# Tuning a nanobody against a Bacillus DUF2606 protein

The starting design is a 123-residue nanobody that meets its target, a DUF2606 domain-containing protein from the Bacillus cereus group, with all three CDR loops and part of its framework. Every structure and binding outcome here comes from prediction, with nothing measured.

Target sequence: MNNKEKQPIKDFEIILMKDESPEPSKEIGISIGKTDEEGKVIWRNVRKGNYIIFLPNGETQIVRVNDRDETRVINILL

Starting nanobody: QVQLVETGGGLVQAGGSLRLSCVASGGTENIYYMGWFRQAPGKERDFVAGIFLLLNSTYYQDSVKGRFTISRDNAKNTVYLQMNSLKPEDTAVYYCKAVERQGGRRLSFPDVWGRGTLVTVSS

In silico complex, binder last:
Amino acid sequence: MNNKEKQPIKDFEIILMKDESPEPSKEIGISIGKTDEEGKVIWRNVRKGNYIIFLPNGETQIVRVNDRDETRVINILL
Amino acid sequence: QVQLVETGGGLVQAGGSLRLSCVASGGTENIYYMGWFRQAPGKERDFVAGIFLLLNSTYYQDSVKGRFTISRDNAKNTVYLQMNSLKPEDTAVYYCKAVERQGGRRLSFPDVWGRGTLVTVSS
């Protein structure tokens, strides 16, 4: 029986959107780079906010940043 | 409400090609993503290919890279899956998925699925 094991999403450009947008139909988002062979991307100079990441299958993942600029490693597994 | 209709399925010999179409209707201006999924008998529905419509960026499952191409035609609210070099293991019901981006108090991303179109690849 196959236990579901998430696999890294490789070479996928990560676009972040702010969760709150006054004109959602015009929000394009911000590219933070492509995932590596382990499904990771480094996001630097992170500003406070709630962000939404689209996955290749159309699902979303939420990233919450509370109160300071910092470097984050985002690990995308599917 | 967005509605999706898949067409283009059928029976094809291994090595052959098919082109699937997914026509979207009903309030399509908010569609942000469209993708193809497939389900073989007794299996879970698996991702095949996706396209983010505003950015025109695409992504493919490894097993179909180089053989399948997802594309779109905004004038017809249609997304295509060109399937080349088909193999018996590609046999499945193929489903189209659309994800809307809806505003309001917060962004939301409701999805909708088509009814599917059967692809059978014979050896």

Numbering runs sequentially along each chain, not by an antibody scheme. CDR1 and the framework cover the target stretch from Phe54 to Gly58. CDR2 reaches target Ile9, Phe12 and Ile15, while CDR3 spreads across target Asp19, Pro24, Glu27 and Ile52. Each variant makes replacements in the parent, the best nanobody so far.

## CDR1 and CDR2 around target Phe54

The first variant, Tyr32Arg, replaces a CDR1 tyrosine that rests on target Phe54. Predicted affinity rises, and this becomes the parent. The arginine still lies against Phe54, and adds a salt bridge to target Glu27 and a hydrogen bond to the backbone of target Pro24. Its hydrocarbon stem and charged tip probably suit a spot where a ring and an acid sit close together.

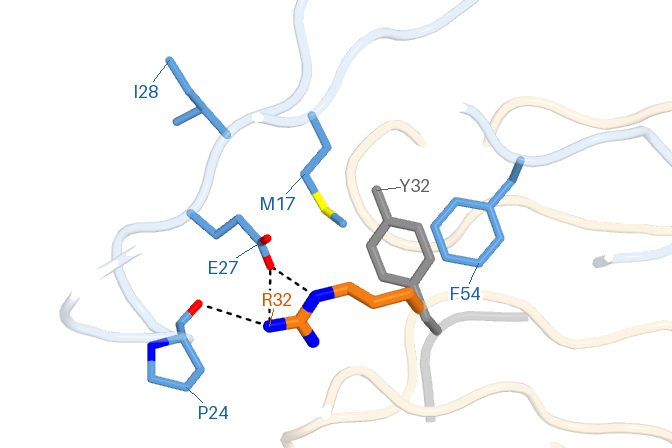
Tyr32Arg near target Pro24, Glu27 and Phe54, with the old side chain gray, the new one orange and target residues blue. Here and below, any dashes link polar atoms that lie close in one sampled model; the discussion ignores those that don't recur across predictions.

Leu54Ser/Ser57Thr alters CDR2, where the leucine touches target Met17 and the serine hydrogen-bonds to target Glu13. The calculation disfavors the pair. Both new residues only graze the target, and binder Arg32 loses its salt bridge. Lost packing and lost polar contacts may both contribute.

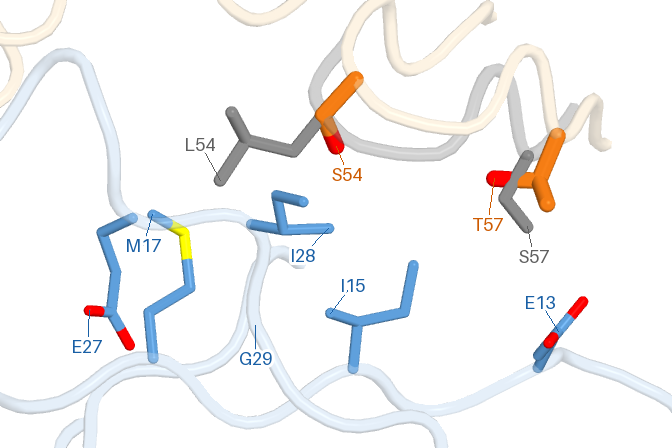
Leu54Ser/Ser57Thr with target Glu13, Ile15, Met17 and Ile28.

In Tyr33Val/Leu55Phe, the tyrosine covers target Phe54 and Pro56 through Gly58, hydrogen-bonding to the Pro56 backbone, and the leucine touches target Ile15. The modelled interaction gets stronger, and both replacements join Arg32 in the parent. Binder Val33 gives up the hydrogen bond but keeps most of the packing, while binder Phe55 spans target Ile15 and Gly29. Framework Asp46 also gains a salt bridge to target Lys4. A better nonpolar fit is plausible, though neither replacement can be credited alone.

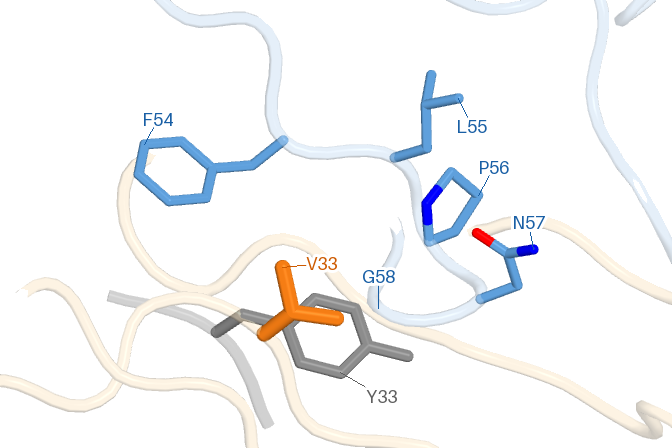
Tyr33Val beside target Phe54, Pro56, Asn57 and Gly58.

Arg32His exchanges the arginine that pairs with target Glu27 and leans on target Phe54. Predicted affinity falls sharply. Histidine packs against target Met17 and Phe54, but neither it nor binder Arg101 now forms a salt bridge with Glu27. Being shorter and mostly neutral, histidine is probably a poor partner for that acid.

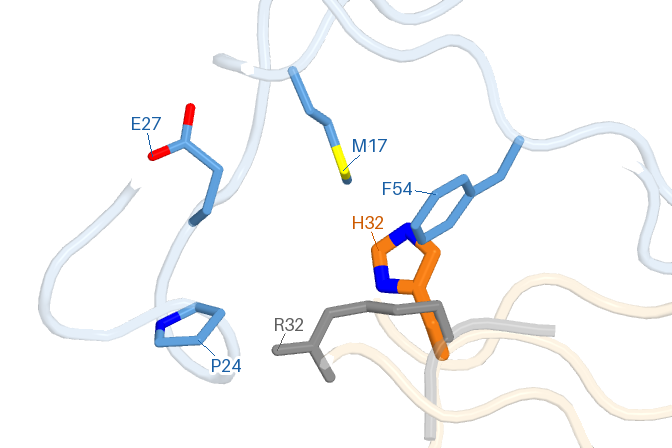
Arg32His among target Met17, Pro24, Glu27 and Phe54.

## The flanks of CDR2 and the edge of CDR1

Gly50Tyr/Thr58Val changes residues that only brush target Pro56 and Phe12, respectively. By the model, this variant is much less likely to bind. Neither new side chain holds a steady contact, the nanobody shifts, and framework contacts with target Lys4 and Asn57 are lost. A tyrosine may not fit where glycine was, although the valine could share the blame.

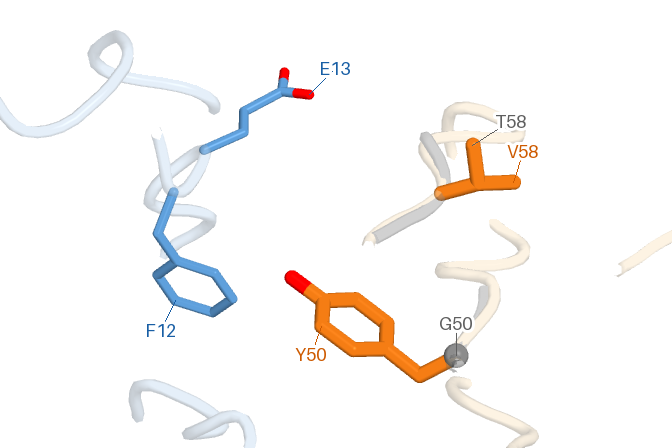
Gly50Tyr/Thr58Val near target Phe12 and Glu13, with the old binder superimposed on the new pose.

Glu29Asp/Ile51Thr involves a glutamate that skims target Pro24 and an isoleucine that skims target Pro56. Predicted affinity is about the same, and the parent stays. The aspartate has no lasting contact and the threonine remains marginal, suggesting that neither position contributes much.

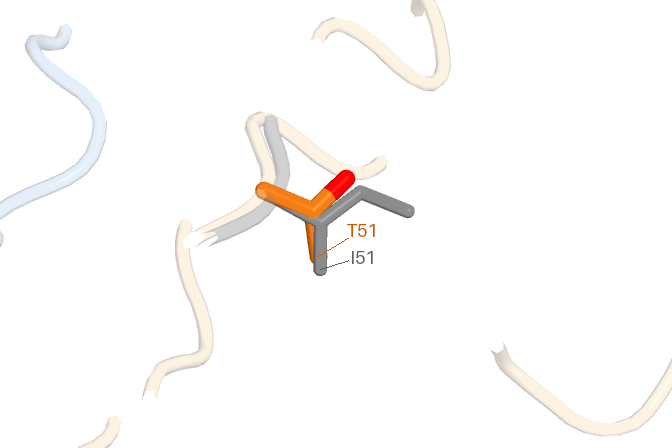
Ile51Thr, with no target residue near enough to draw.

## Aromatic contacts across the loops

Arg32Ile/Phe109His replaces both the arginine beside target Glu27 and a CDR3 ring lying on target Ile52, Phe54, Thr60 and Ile62. Predicted affinity is lower. The isoleucine touches target Met17 and Phe54 but cannot form a salt bridge, and the histidine loses both target isoleucines. Either loss could account for the result.

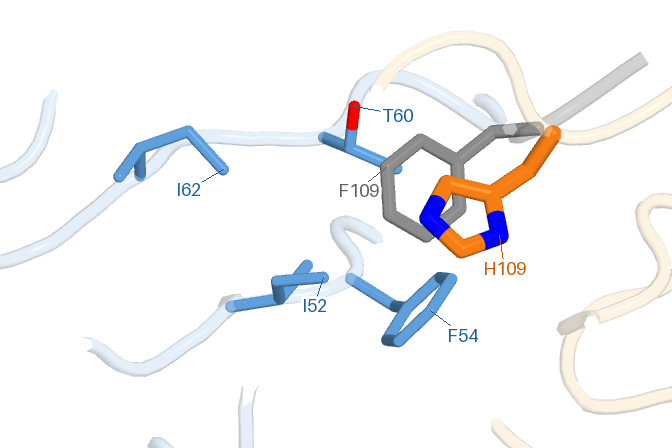
Phe109His against target Ile52, Phe54, Thr60 and Ile62.

In Phe55Leu/Tyr59Ile, the phenylalanine touches target Ile15 and Gly29. The tyrosine sits among target Ile9, Phe12, Pro56 and Leu78 and hydrogen-bonds to the backbone of target Lys10. The modelled interaction gets much weaker. The smaller side chains keep some packing but lose target Gly29, Leu78 and the Lys10 bond. Hydrophobicity alone seems insufficient at one or both positions.

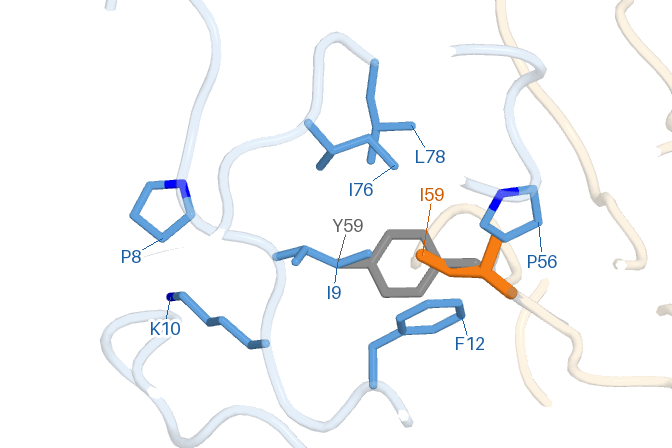
Tyr59Ile with target Ile9, Lys10, Phe12, Pro56 and Leu78.

Phe109Lys changes only the ring that covers target Ile52, Phe54, Thr60 and Ile62. It is disfavored by the calculation. Lysine finds no stable partner, probably because this largely nonpolar patch offers nothing to compensate for burying a charge.

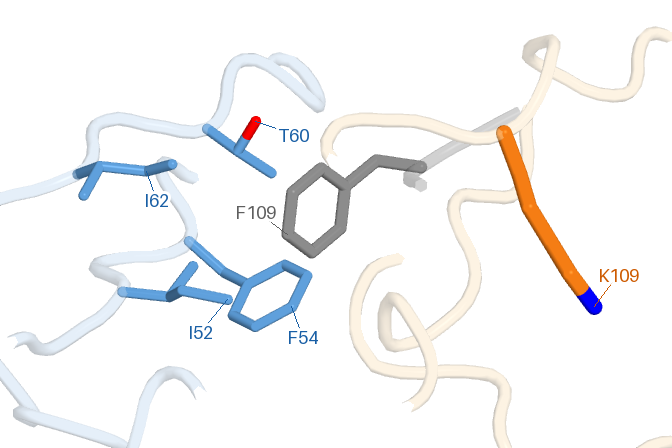
Phe109Lys beside target Ile52, Phe54, Thr60 and Ile62.

Phe55Glu/Phe109Leu replaces that same ring along with the one on target Ile15 and Gly29. Predicted affinity drops steeply. The glutamate still touches Ile15 and hydrogen-bonds to the Gly29 backbone, but the leucine makes no steady contact. The pose shifts, and binder Arg32 and Asp46 lose their salt bridges. One or both rings may help hold the nanobody in position.

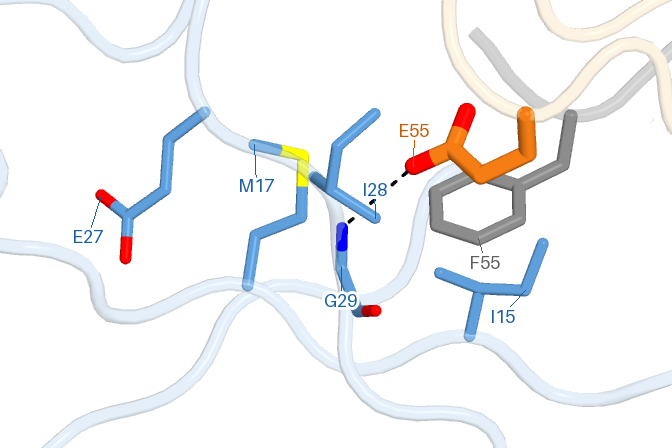
Phe55Glu near target Ile15, Met17 and Gly29.

## Around target Pro56 and Glu27

Gly50Met/Ile51Leu alters neighbors that each lightly touch target Pro56. The calculation strongly disfavors it. Methionine does pack against Pro56, but the leucine has no steady contact and the nanobody moves, taking binder Val33 off that proline and binder Phe47 off target Asn57. Added bulk at position 50 may gain its contact by displacing others.

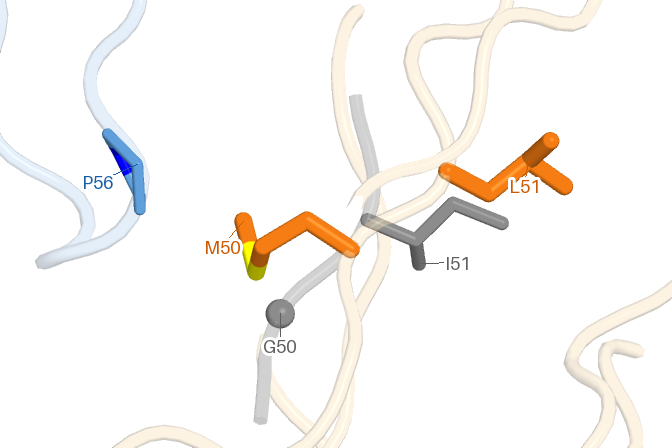
Gly50Met/Ile51Leu next to target Pro56.

Arg32Tyr restores the starting residue in place of the arginine on target Glu27 and Phe54. Predicted affinity falls. Tyrosine touches both and even hydrogen-bonds to Glu27, which suggests that the charge pairing offers something a neutral hydrogen bond does not.

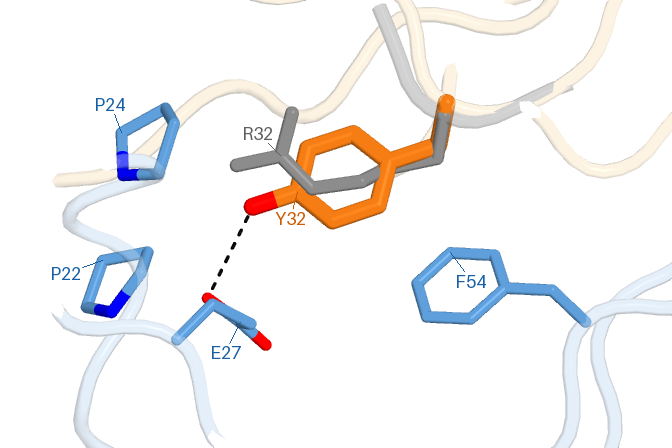
Arg32Tyr with target Pro22, Pro24, Glu27 and Phe54.

Gly50Leu/Phe55Met replaces the glycine near target Pro56 and the ring on target Ile15 and Gly29. Binding is far less likely, by the model. The nanobody adopts a different pose, with the leucine on target Phe54 and the methionine on target Ile28. Crowding at position 50 is again plausible, but cannot be separated from the loss of the ring.

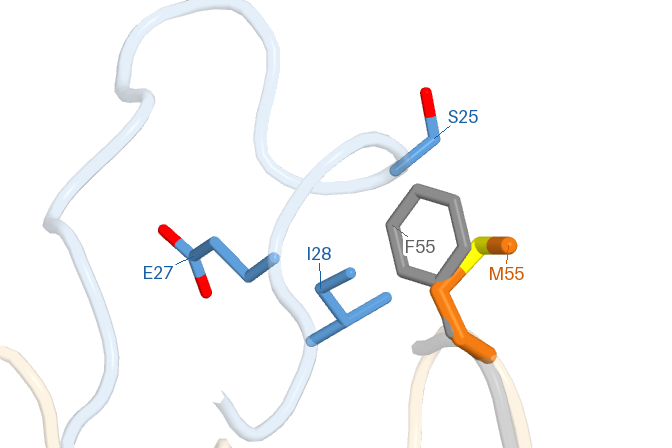
Phe55Met near target Ser25, Glu27 and Ile28, with the old binder overlaid on the new pose.

Phe52Val shrinks a CDR2 residue that contacts target Ile15, Met17 and Phe54. The modelled interaction is essentially unchanged, so the parent is kept. Valine settles against target Phe54, Leu55 and Pro56, while binder Leu54 picks up target Met17. This redistributed packing may make up for the missing ring.

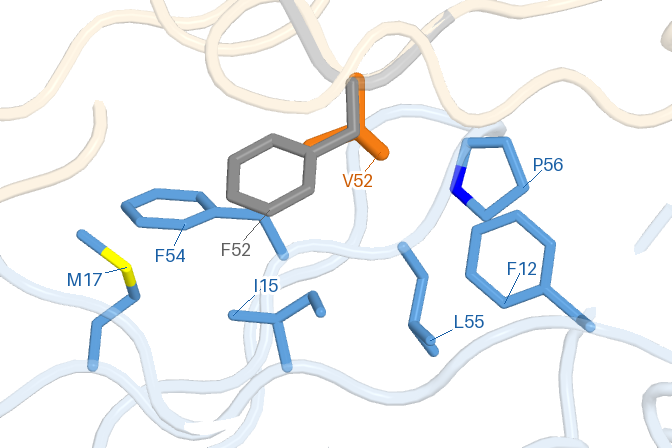
Phe52Val among target Ile15, Met17, Phe54, Leu55 and Pro56.

## CDR3 and the target's acidic residues

In Val33Trp/Arg101Trp, the valine rests on target Phe54, Pro56 and Gly58. The arginine forms a salt bridge with target Glu27 and touches target Pro22 and Phe54. Predicted affinity is much lower. Binder Trp33 hydrogen-bonds to the target Pro56 backbone, but binder Trp101 leaves the acid for target Phe54, Gly58 and Thr60, and the pose shifts. The added bulk, the lost charge or both may be responsible.

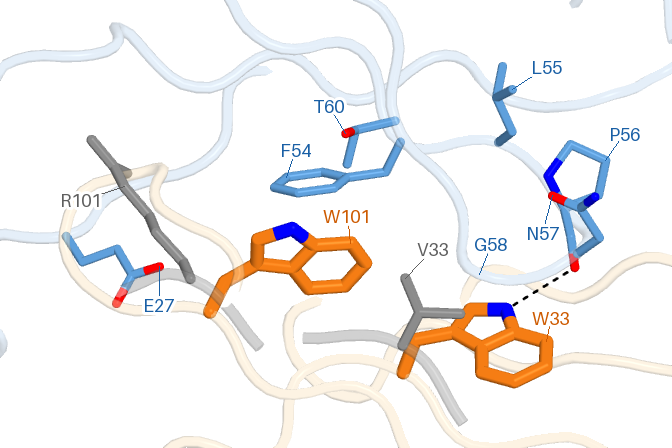
Val33Trp/Arg101Trp with target Glu27, Phe54, Pro56, Gly58 and Thr60.

Leu107Lys replaces a leucine lying against target Asp19 and Ile52. Predicted affinity holds about level, and the replacement is not carried forward. Lysine keeps both contacts and adds a salt bridge to Asp19. The cost of stripping water from the two charges may cancel their attraction.

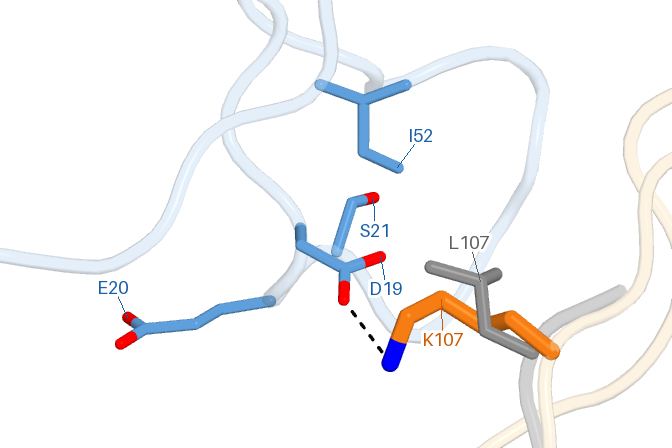
Leu107Lys near target Asp19, Glu20, Ser21 and Ile52.

## The whole interface

The best design is Tyr32Arg/Tyr33Val/Leu55Phe. Its predicted affinity is much higher than that of the starting nanobody, although confidence in the modelled interface is only moderate.

Final nanobody: QVQLVETGGGLVQAGGSLRLSCVASGGTENIRVMGWFRQAPGKERDFVAGIFLLFNSTYYQDSVKGRFTISRDNAKNTVYLQMNSLKPEDTAVYYCKAVERQGGRRLSFPDVWGRGTLVTVSS

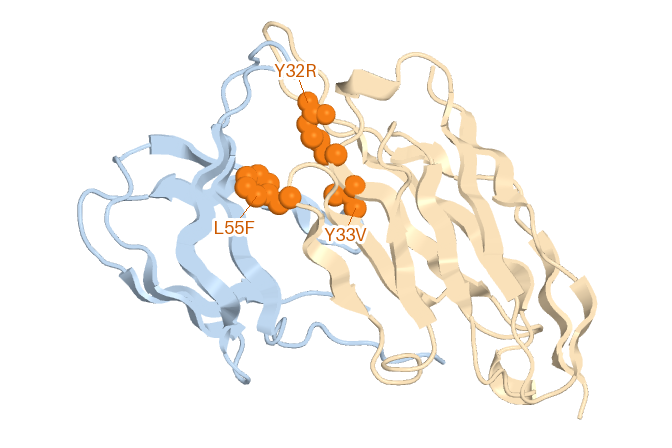
The final complex, with the target pale blue, the binder pale orange and the side chains from Tyr32Arg/Tyr33Val/Leu55Phe as orange spheres.

The predictions favor a binder that surrounds target Phe54 with nonpolar surface and offers positive charge to target Glu27. The clearest preference is for arginine at binder position 32, which does both and outperforms tyrosine and histidine. Binder Arg101 shares that acid. Binder Phe109 suits the patch around target Ile52 and Ile62, where lysine is disfavored.

On evidence from paired replacements only, the calculation also favors a compact valine at binder position 33, phenylalanine at 55 against target Ile15 and Gly29, and tyrosine at 59 for packing and a backbone hydrogen bond. Framework Phe37, Asp46 and Phe47 add contacts but are never varied. Binder positions 29, 51, 52 and 107 tolerate the replacements tried, with no predicted gain.

By the model, the changes to avoid are removing the charge beside target Glu27, stripping the rings from binder positions 55, 59 and 109, and placing tryptophans at 33 and 101 together. Binder Gly50 is also best left small: every variant that enlarges it, always alongside another replacement, moves the nanobody and sharply lowers predicted affinity.